The target is a BON domain-containing protein from Pseudomonadota.

Target sequence: MIKPFQDDESATSIGDLSVENSTSAVVISGSLEVTRDKAGLKRARALKQFADAVVEQLEADGDLPDKVATAKAPVEEVDNPFR

Starting minibinder sequence: SSKEERERMMRLAQKYFIRFMQKQGLSLSSPDDIIRGIDLMYEQGVLPLEMARALIGVVESEDENNMFALFSDEDKARIKAALLKYEAILAQ

Every structure and effect described here is a computed prediction, with no experimental confirmation.

The first step makes four changes to the binder: methionine 9 to phenylalanine, serine 29 to valine, glutamate 50 to isoleucine and asparagine 65 to isoleucine. The target is predicted to be bound far worse than by the starting design, which remains the current lead. The variant has no reliable placement, so only the old contacts offer clues. Binder Met9 and Glu50 lie against target Phe82, Ser29 hydrogen bonds to target Asp16, and Asn65 touches target Met1. Several separate patches are disturbed at once, and no single change can be blamed.

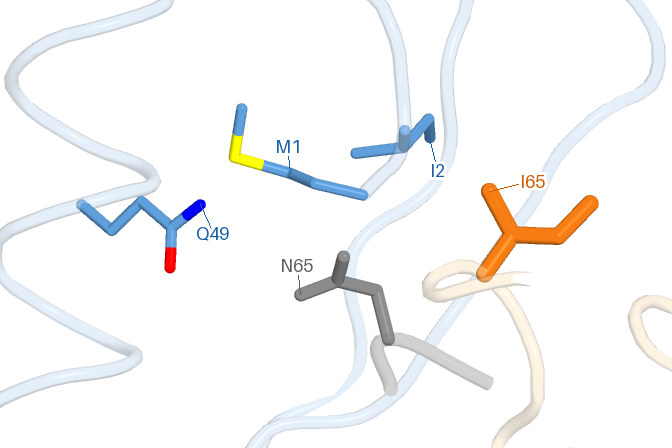
Asparagine 65 to isoleucine near target Met1, Ile2 and Gln49, with the old side chain gray, the new one orange and target residues blue. Dashes in these pictures mark polar contacts in a single prediction; the text follows the consensus of the predictions, so the two can differ.

For serine 29 to threonine alone, the predicted outcome is an improvement, and this variant becomes the current lead. The loop residue stays against target Gly15 but gives up its hydrogen bonding to Asp16. Elsewhere, binder Gln22 bonds to the Asp16 backbone and Lys15 reaches target Glu20, while Ile18 leaves target Ala11. The contacts do not clearly explain the gain, but they suggest that the serine's bonds are dispensable.

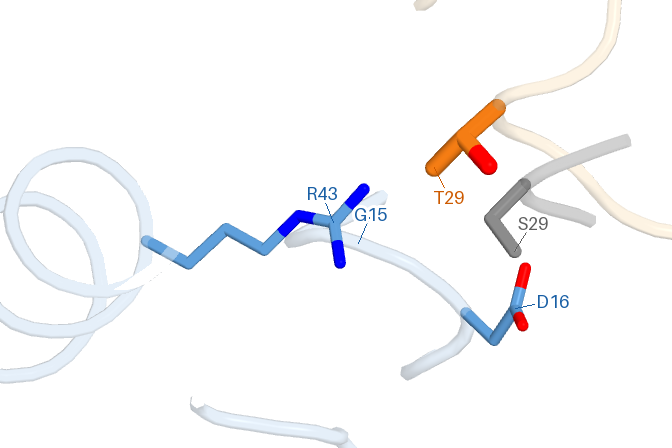
Serine 29 to threonine, with target Gly15, Asp16 and Arg43.

With glutamine 22 to lysine, valine 46 to isoleucine and asparagine 65 to leucine, the interaction is predicted to suffer, and the current lead stays. On the binder's first helix, Lys22 trades the bond to the target's Asp16 backbone for bonds to Ser18 and Ser29, and binder Lys15 loses target Glu20. Ile46 only grazes target Arg83. Leu65, in a loop, drops a hydrogen bond to target Met1 but still touches it and reaches Ala46 and Gln49. These added contacts do not yield a better design, and the source of the loss is unresolved.

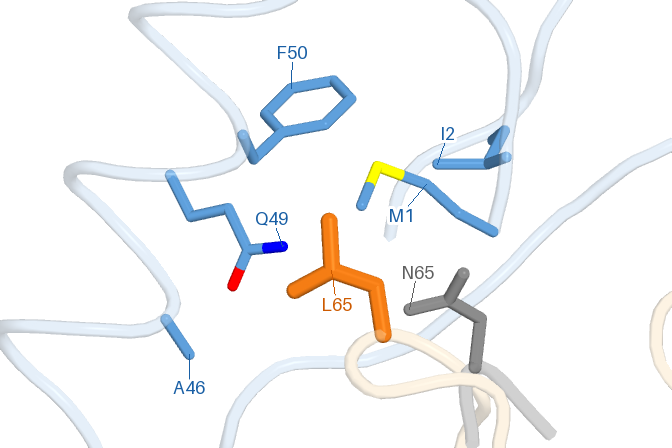
Asparagine 65 to leucine, with target Met1, Ala46, Gln49 and Phe50.

The next step takes leucine 12 to valine, lysine 15 to asparagine, glutamine 22 to leucine and methionine 51 to phenylalanine. The predicted call is sharply reduced binding, with no dependable complex. In the current lead, binder Leu12 spans target Glu9 and Pro81, Lys15 and Gln22 bond to the target backbone at Asp8 and Asp16, and Met51 meets target Phe82. Valine and asparagine may be too short to keep their contacts, and leucine has no polar group to replace the glutamine's.

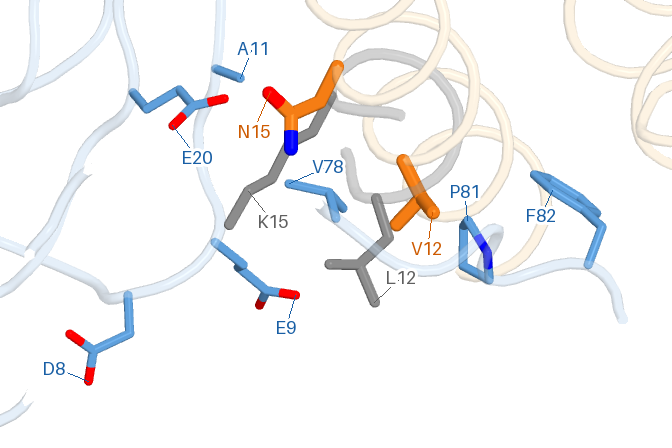
Lysine 15 to asparagine and leucine 12 to valine, with target Asp8, Glu9, Ala11 and Pro81.

Following methionine 9 to isoleucine, lysine 15 to valine and leucine 70 to asparagine, the target is expected to be bound far worse than by the current lead. The binder's position becomes uncertain. Its Met9 normally rests against target Pro81 and Phe82, while Leu70 only brushes target Lys42. Valine cannot make the bond from Lys15 to the target's Asp8 backbone, and it removes a positive charge from beside an acidic stretch, which could account for part of the loss.

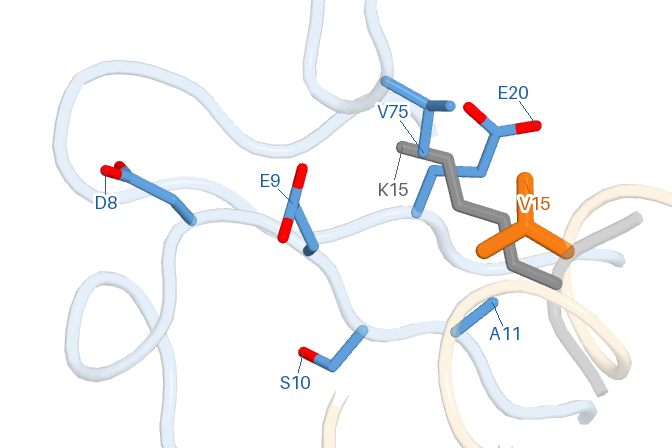
Lysine 15 to valine, with target Asp8, Glu9, Ala11 and Glu20.

For threonine 29 to glycine, isoleucine 34 to alanine, valine 46 to isoleucine and asparagine 65 to leucine, the predicted outcome is a large improvement. All four are carried into the current lead. Where threonine only leaned on target Gly15, Gly29 makes backbone hydrogen bonds to Gly15 and Asp16, perhaps because glycine lets the loop bend closer. Leu65 keeps the backbone bond to target Thr12 and spreads across Met1, Ala46, Gln49 and Phe50, a largely nonpolar patch that should suit leucine. Binder Gln22 shifts to target Ser18, and neither Ala34 nor Ile46 holds a lasting contact.

Leu65 and Ile46 also appear in the third step, so they do not guarantee a gain. The difference lies in adding Gly29 and Ala34, keeping Gln22, or some combination of these.

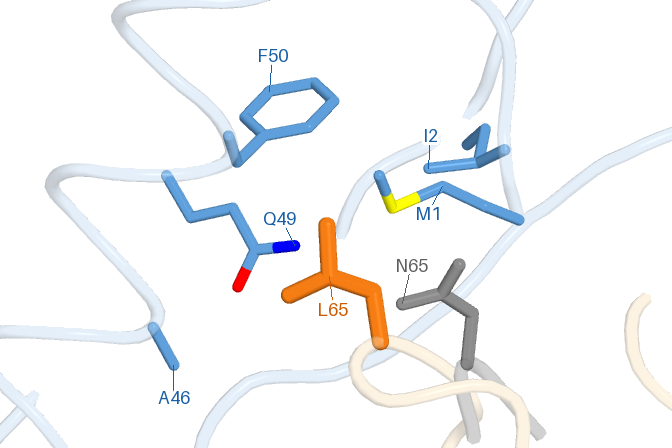
Asparagine 65 to leucine, with target Met1, Ala46, Gln49 and Phe50.

With arginine 8 to glutamine, arginine 11 to glutamate, lysine 15 to valine and leucine 65 to lysine, the interaction is predicted to suffer badly. No trustworthy arrangement emerges. In the current lead, both binder arginines form salt bridges with target Glu9, and Lys15 lies against it. The variant strips these positive charges and puts a negative one in their midst, while also bringing a charge to the patch around target Phe50. Either mismatch could be costly.

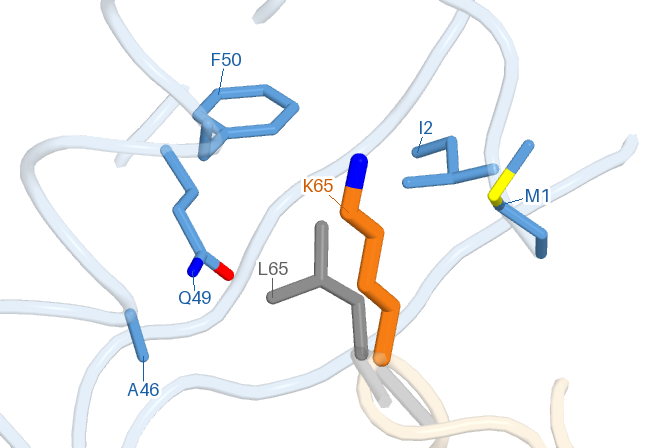
Leucine 65 to lysine, with target Met1, Ile2, Ala46 and Phe50.

Next come leucine 28 to aspartate, proline 48 to isoleucine, glutamate 64 to glutamine and leucine 65 to threonine, all in binder loops. The predicted call is much weaker binding, without a settled complex. Leu28 normally covers target Ser13, Asp16 and Ser18, so an aspartate there may be repelled by Asp16. Threonine offers less nonpolar surface than Leu65. The contact of Pro48 with target Phe82 and the bond from Glu64 to target Gln49 are also put at risk.

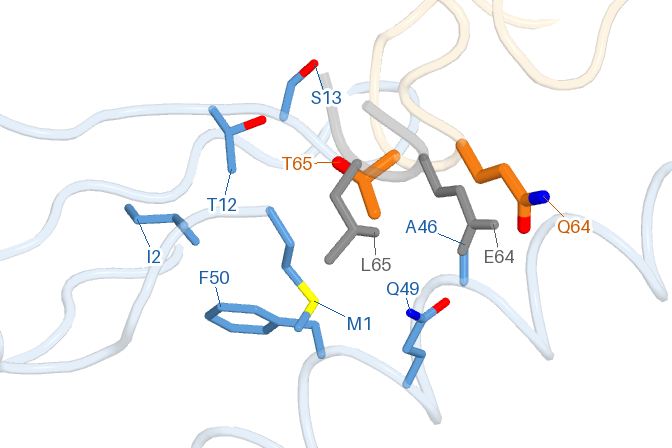
Leucine 65 to threonine and glutamate 64 to glutamine, with target Met1, Thr12, Gln49 and Phe50.

After arginine 8 to leucine, tyrosine 16 to tryptophan and glutamine 22 to asparagine, the target is predicted to be bound worse than by the current lead. Leu8 still touches target Glu9 but cannot form a salt bridge, and binder Arg11 loses its bridge as well. Trp16 stays against target Asn80 without the tyrosine's hydrogen bonds to Glu77 and the Val78 backbone. Asn22 keeps the bond to target Ser18, so the polar contacts lost around positions 8 and 16 are the likelier cause.

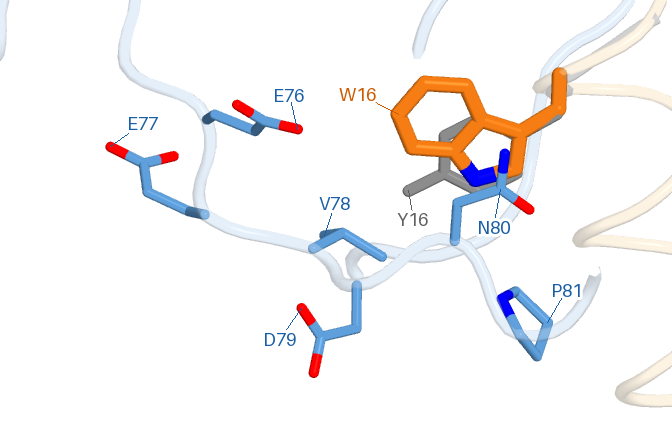
Tyrosine 16 to tryptophan, with target Glu77, Val78 and Asn80.

For arginine 19 to leucine, glycine 29 to arginine and proline 48 to leucine, the predicted outcome is a large loss, so the current lead stands. Leu19 exchanges salt bridges to target Glu20 and Glu77 for nonpolar contact with Val75 and Val78. Arg29 gains salt bridges to target Asp16 and Glu33, but loses the backbone pairing with Gly15 and comes close to the like charge of target Arg43. Leu48 keeps target Phe82 and adds Arg83. The new contacts apparently fail to repay the ones they displace.

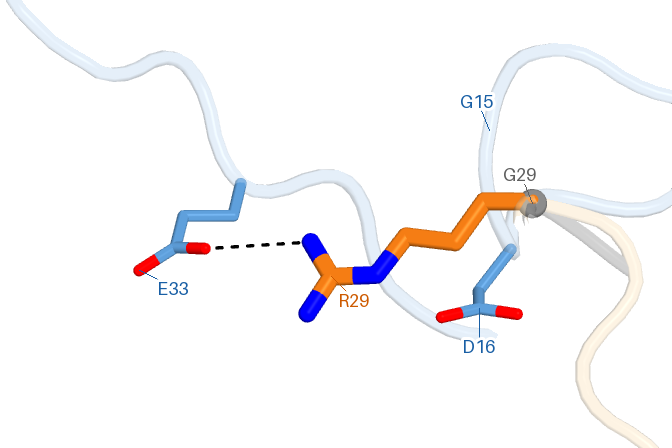
Glycine 29 to arginine, with target Gly15, Asp16 and Glu33.

With arginine 11 to leucine, lysine 15 to leucine, aspartate 63 to glutamate and leucine 70 to isoleucine, the modelled interaction suffers heavily. The variant cannot be placed with any certainty. The new leucines remove positive charges beside target Glu9, which probably matters. Even the conservative changes alter contacting residues, since binder Asp63 bonds to the target's Met1 backbone and Leu70 lies along target Lys42, Arg43 and Ala46.

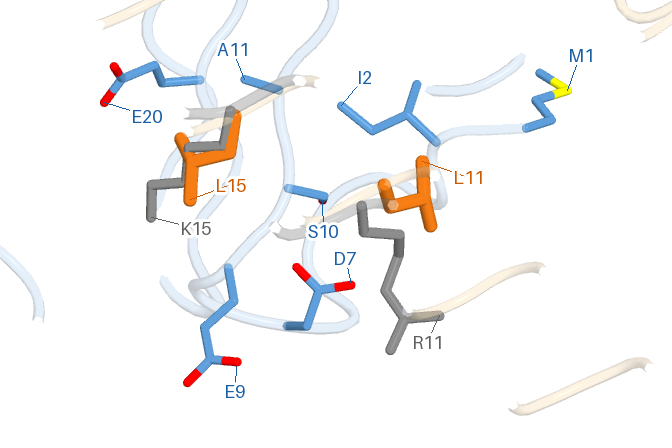
Lysine 15 and arginine 11 to leucine, with target Asp7, Glu9, Ser10 and Ala11.

The following step takes isoleucine 18 to valine, arginine 19 to glutamine and leucine 28 to asparagine. The predicted call is greatly reduced binding, and the complex is ill defined. In the current lead, binder Ile18 and Leu28 cover the target strands at Ala11, Thr12, Ser13 and Ser18. A smaller or more polar side chain may cover them less well, and neutral glutamine cannot reproduce the salt bridges from Arg19 to target Glu20 and Glu77.

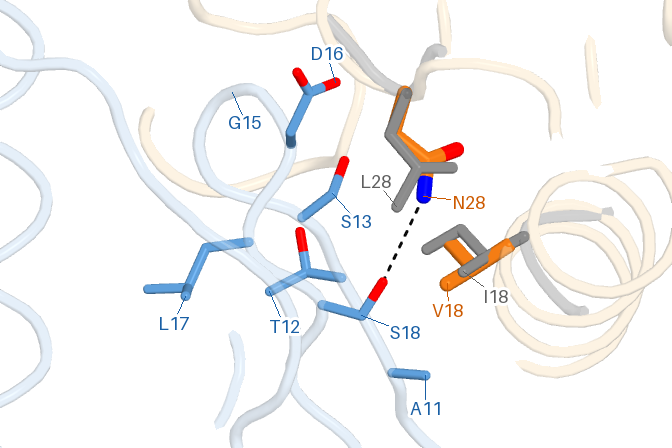
Leucine 28 to asparagine and isoleucine 18 to valine, with target Ala11, Thr12, Ser13 and Asp16.

Following glutamate 4 to lysine, leucine 12 to lysine and leucine 28 to proline, the target is expected to be bound far worse than by the current lead. No credible binding position is found. Binder Glu4 has no regular contact to lose, but Lys12 puts a charge where leucine meets target Pro81. Proline lacks a backbone NH and restricts the loop, so it may disrupt the backbone bond from position 28 to target Asp16.

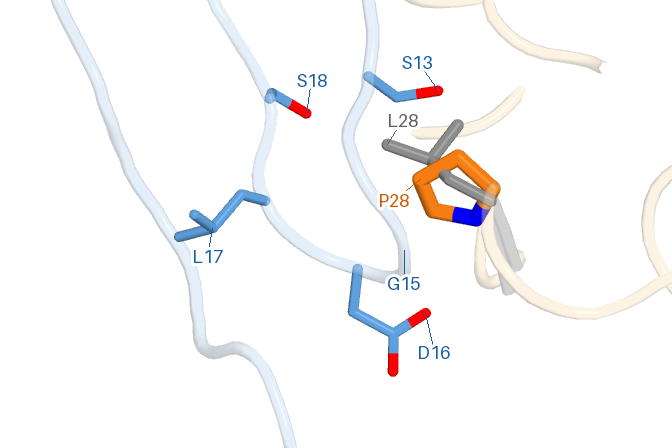
Leucine 28 to proline, with target Ser13, Asp16 and Ser18.

For glutamate 60 to aspartate, asparagine 66 to glycine and leucine 84 to glutamate, the predicted outcome is an improvement, and the three changes join the current lead. Positions 60 and 84, in the binder's third and fourth helices, make no sustained target contact before or after. Gly66, like the asparagine, only skims target Thr12 and Ser13. Binder Gln14 gains a hydrogen bond to Thr12, while Arg11 leaves target Ser10. Glycine might ease the loop beside Leu65, but the contacts leave the gain largely unexplained.

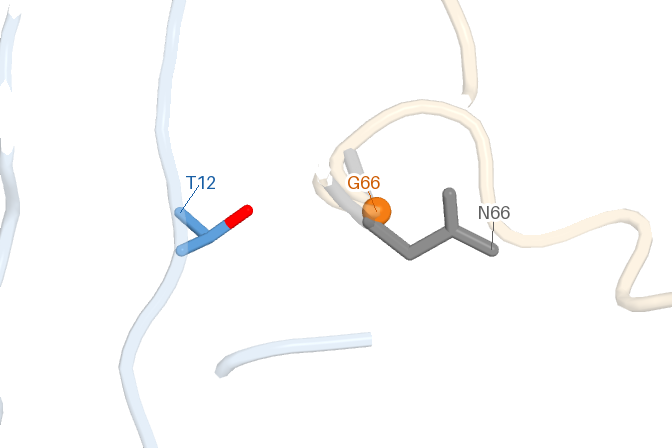
Asparagine 66 to glycine, with target Thr12.

With leucine 12 to tyrosine, lysine 15 to arginine, tyrosine 16 to serine and arginine 19 to tyrosine, the interaction is predicted to suffer severely. Tyr12 leaves target Glu9 to lie along Asn80, Pro81 and Phe82, and Arg15 moves its backbone partner from target Asp8 to Glu9. Ser16 and Tyr19 disengage, giving up the bond to the target's Val78 backbone and the salt bridge to Glu20. Binder Leu28 also loses its backbone bond to target Asp16. These lost anchors plausibly outweigh the added aromatic contact, and the current lead stays.

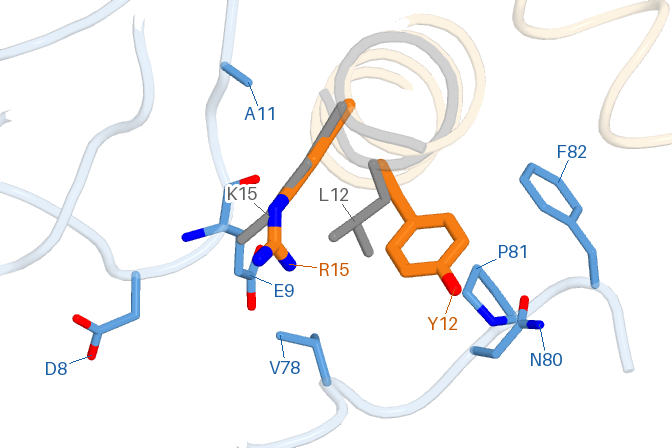
Lysine 15 to arginine and leucine 12 to tyrosine, with target Asp8, Glu9, Pro81 and Phe82.

The next step is aspartate 73 to lysine alone. The predicted call is essentially unchanged binding, and the change is not carried forward. This position in the binder's fourth helix has no stable target contact with either side chain, which probably explains why reversing its charge matters so little.

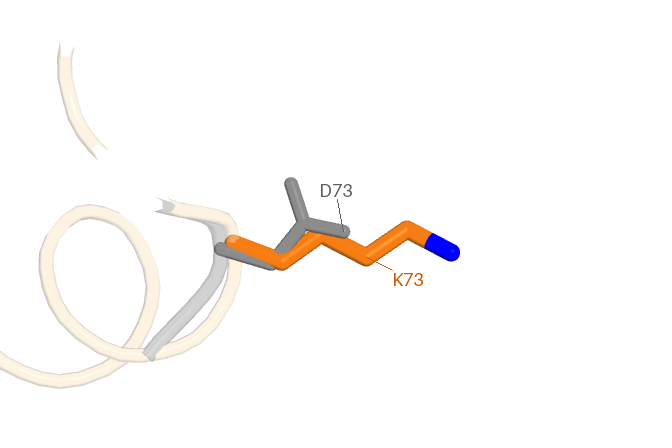
Aspartate 73 to lysine, with no target residue near enough to be drawn.

After glutamine 14 to methionine, glutamate 50 to tryptophan and aspartate 63 to tryptophan, the target is predicted to be bound far worse than by the current lead. Met14 cannot keep the glutamine's hydrogen bonds to target Ala11 and Thr12. Neither tryptophan engages the target, so the old contacts with Phe82 and Met1 disappear. Binder Met9 also comes off target Pro81 and Phe82, and Leu65 off Phe50, suggesting that the changes loosen neighbouring parts of the interface.

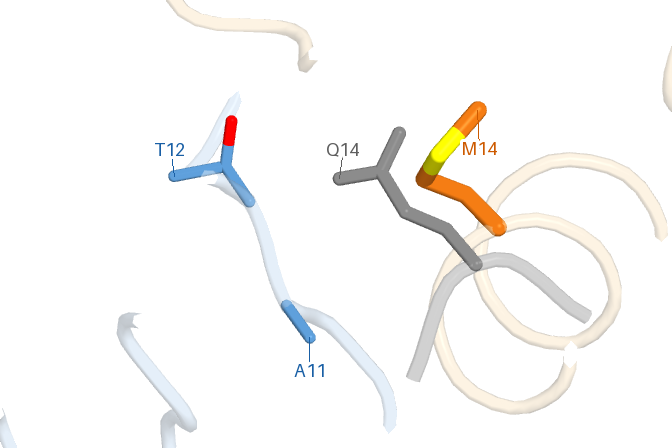
Glutamine 14 to methionine, with target Ala11 and Thr12.

For methionine 9 to leucine, glutamate 50 to lysine, glutamate 64 to aspartate and leucine 65 to arginine, the predicted outcome is a large loss. Leu9 preserves contact with target Pro81 and Phe82, and Lys50 adds a bond to the Pro81 backbone. The shorter Asp64, however, loses target Gln49. Arg65 keeps target Met1 and Thr12 but abandons Ile2, Ala46, Gln49 and Phe50. Binder Gln14 and Leu28 also lose bonds, to target Thr12 and Asp16. The changes at 64 and 65 look the likelier cause, though neither is isolated.

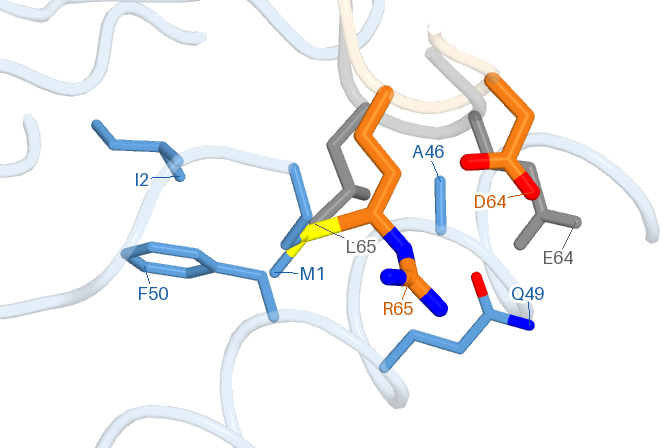
Leucine 65 to arginine and glutamate 64 to aspartate, with target Ile2, Ala46, Gln49 and Phe50.

The best design overall is the lead from the fourteenth step. It differs from the start by Gly29, Ala34, Ile46, Asp60, Leu65, Gly66 and Glu84, has a confidently modelled interface, and is predicted to bind far better.

Final sequence: SSKEERERMMRLAQKYFIRFMQKQGLSLGSPDDAIRGIDLMYEQGILPLEMARALIGVVDSEDELGMFALFSDEDKARIKAALEKYEAILAQ

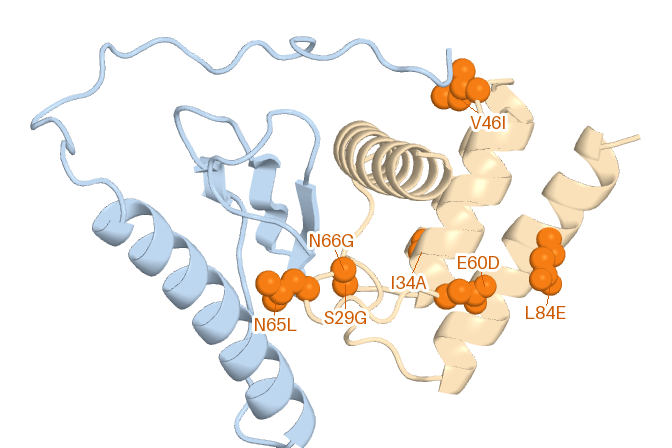
The final complex, with the target pale blue, the binder pale orange and the side chains that differ from the start as orange spheres.

The predictions favor a binder whose first helix meets the target's acidic residues with positive charge: Arg8, Arg11 and Lys15 around target Glu9, and Arg19 at target Glu20. They favor hydrogen-bonding side chains at binder positions 14, 16 and 22, facing target Thr12, Val78 and Ser18, with Ile18 over target Ala11 and Thr12. Target Pro81 and Phe82 are covered by mostly nonpolar residues, chiefly binder Met9, Leu12, Ala13, Pro48 and Met51.

In the loops, the predictions favor Leu28 and Gly29 for backbone pairing with target Gly15 and Asp16, and Leu65 for the patch formed by target Met1, Ile2, Ala46 and Phe50. Beside it, binder Asp63 and Glu64 supply hydrogen bonds to target Met1 and Gln49. They disfavor variants that remove the first helix's positive charges, put charged or polar residues at 28 or 65, or add bulk at 29, 50 or 63. Most of these preferences come from changes made in groups, so they are firmer for the combinations than for any single position.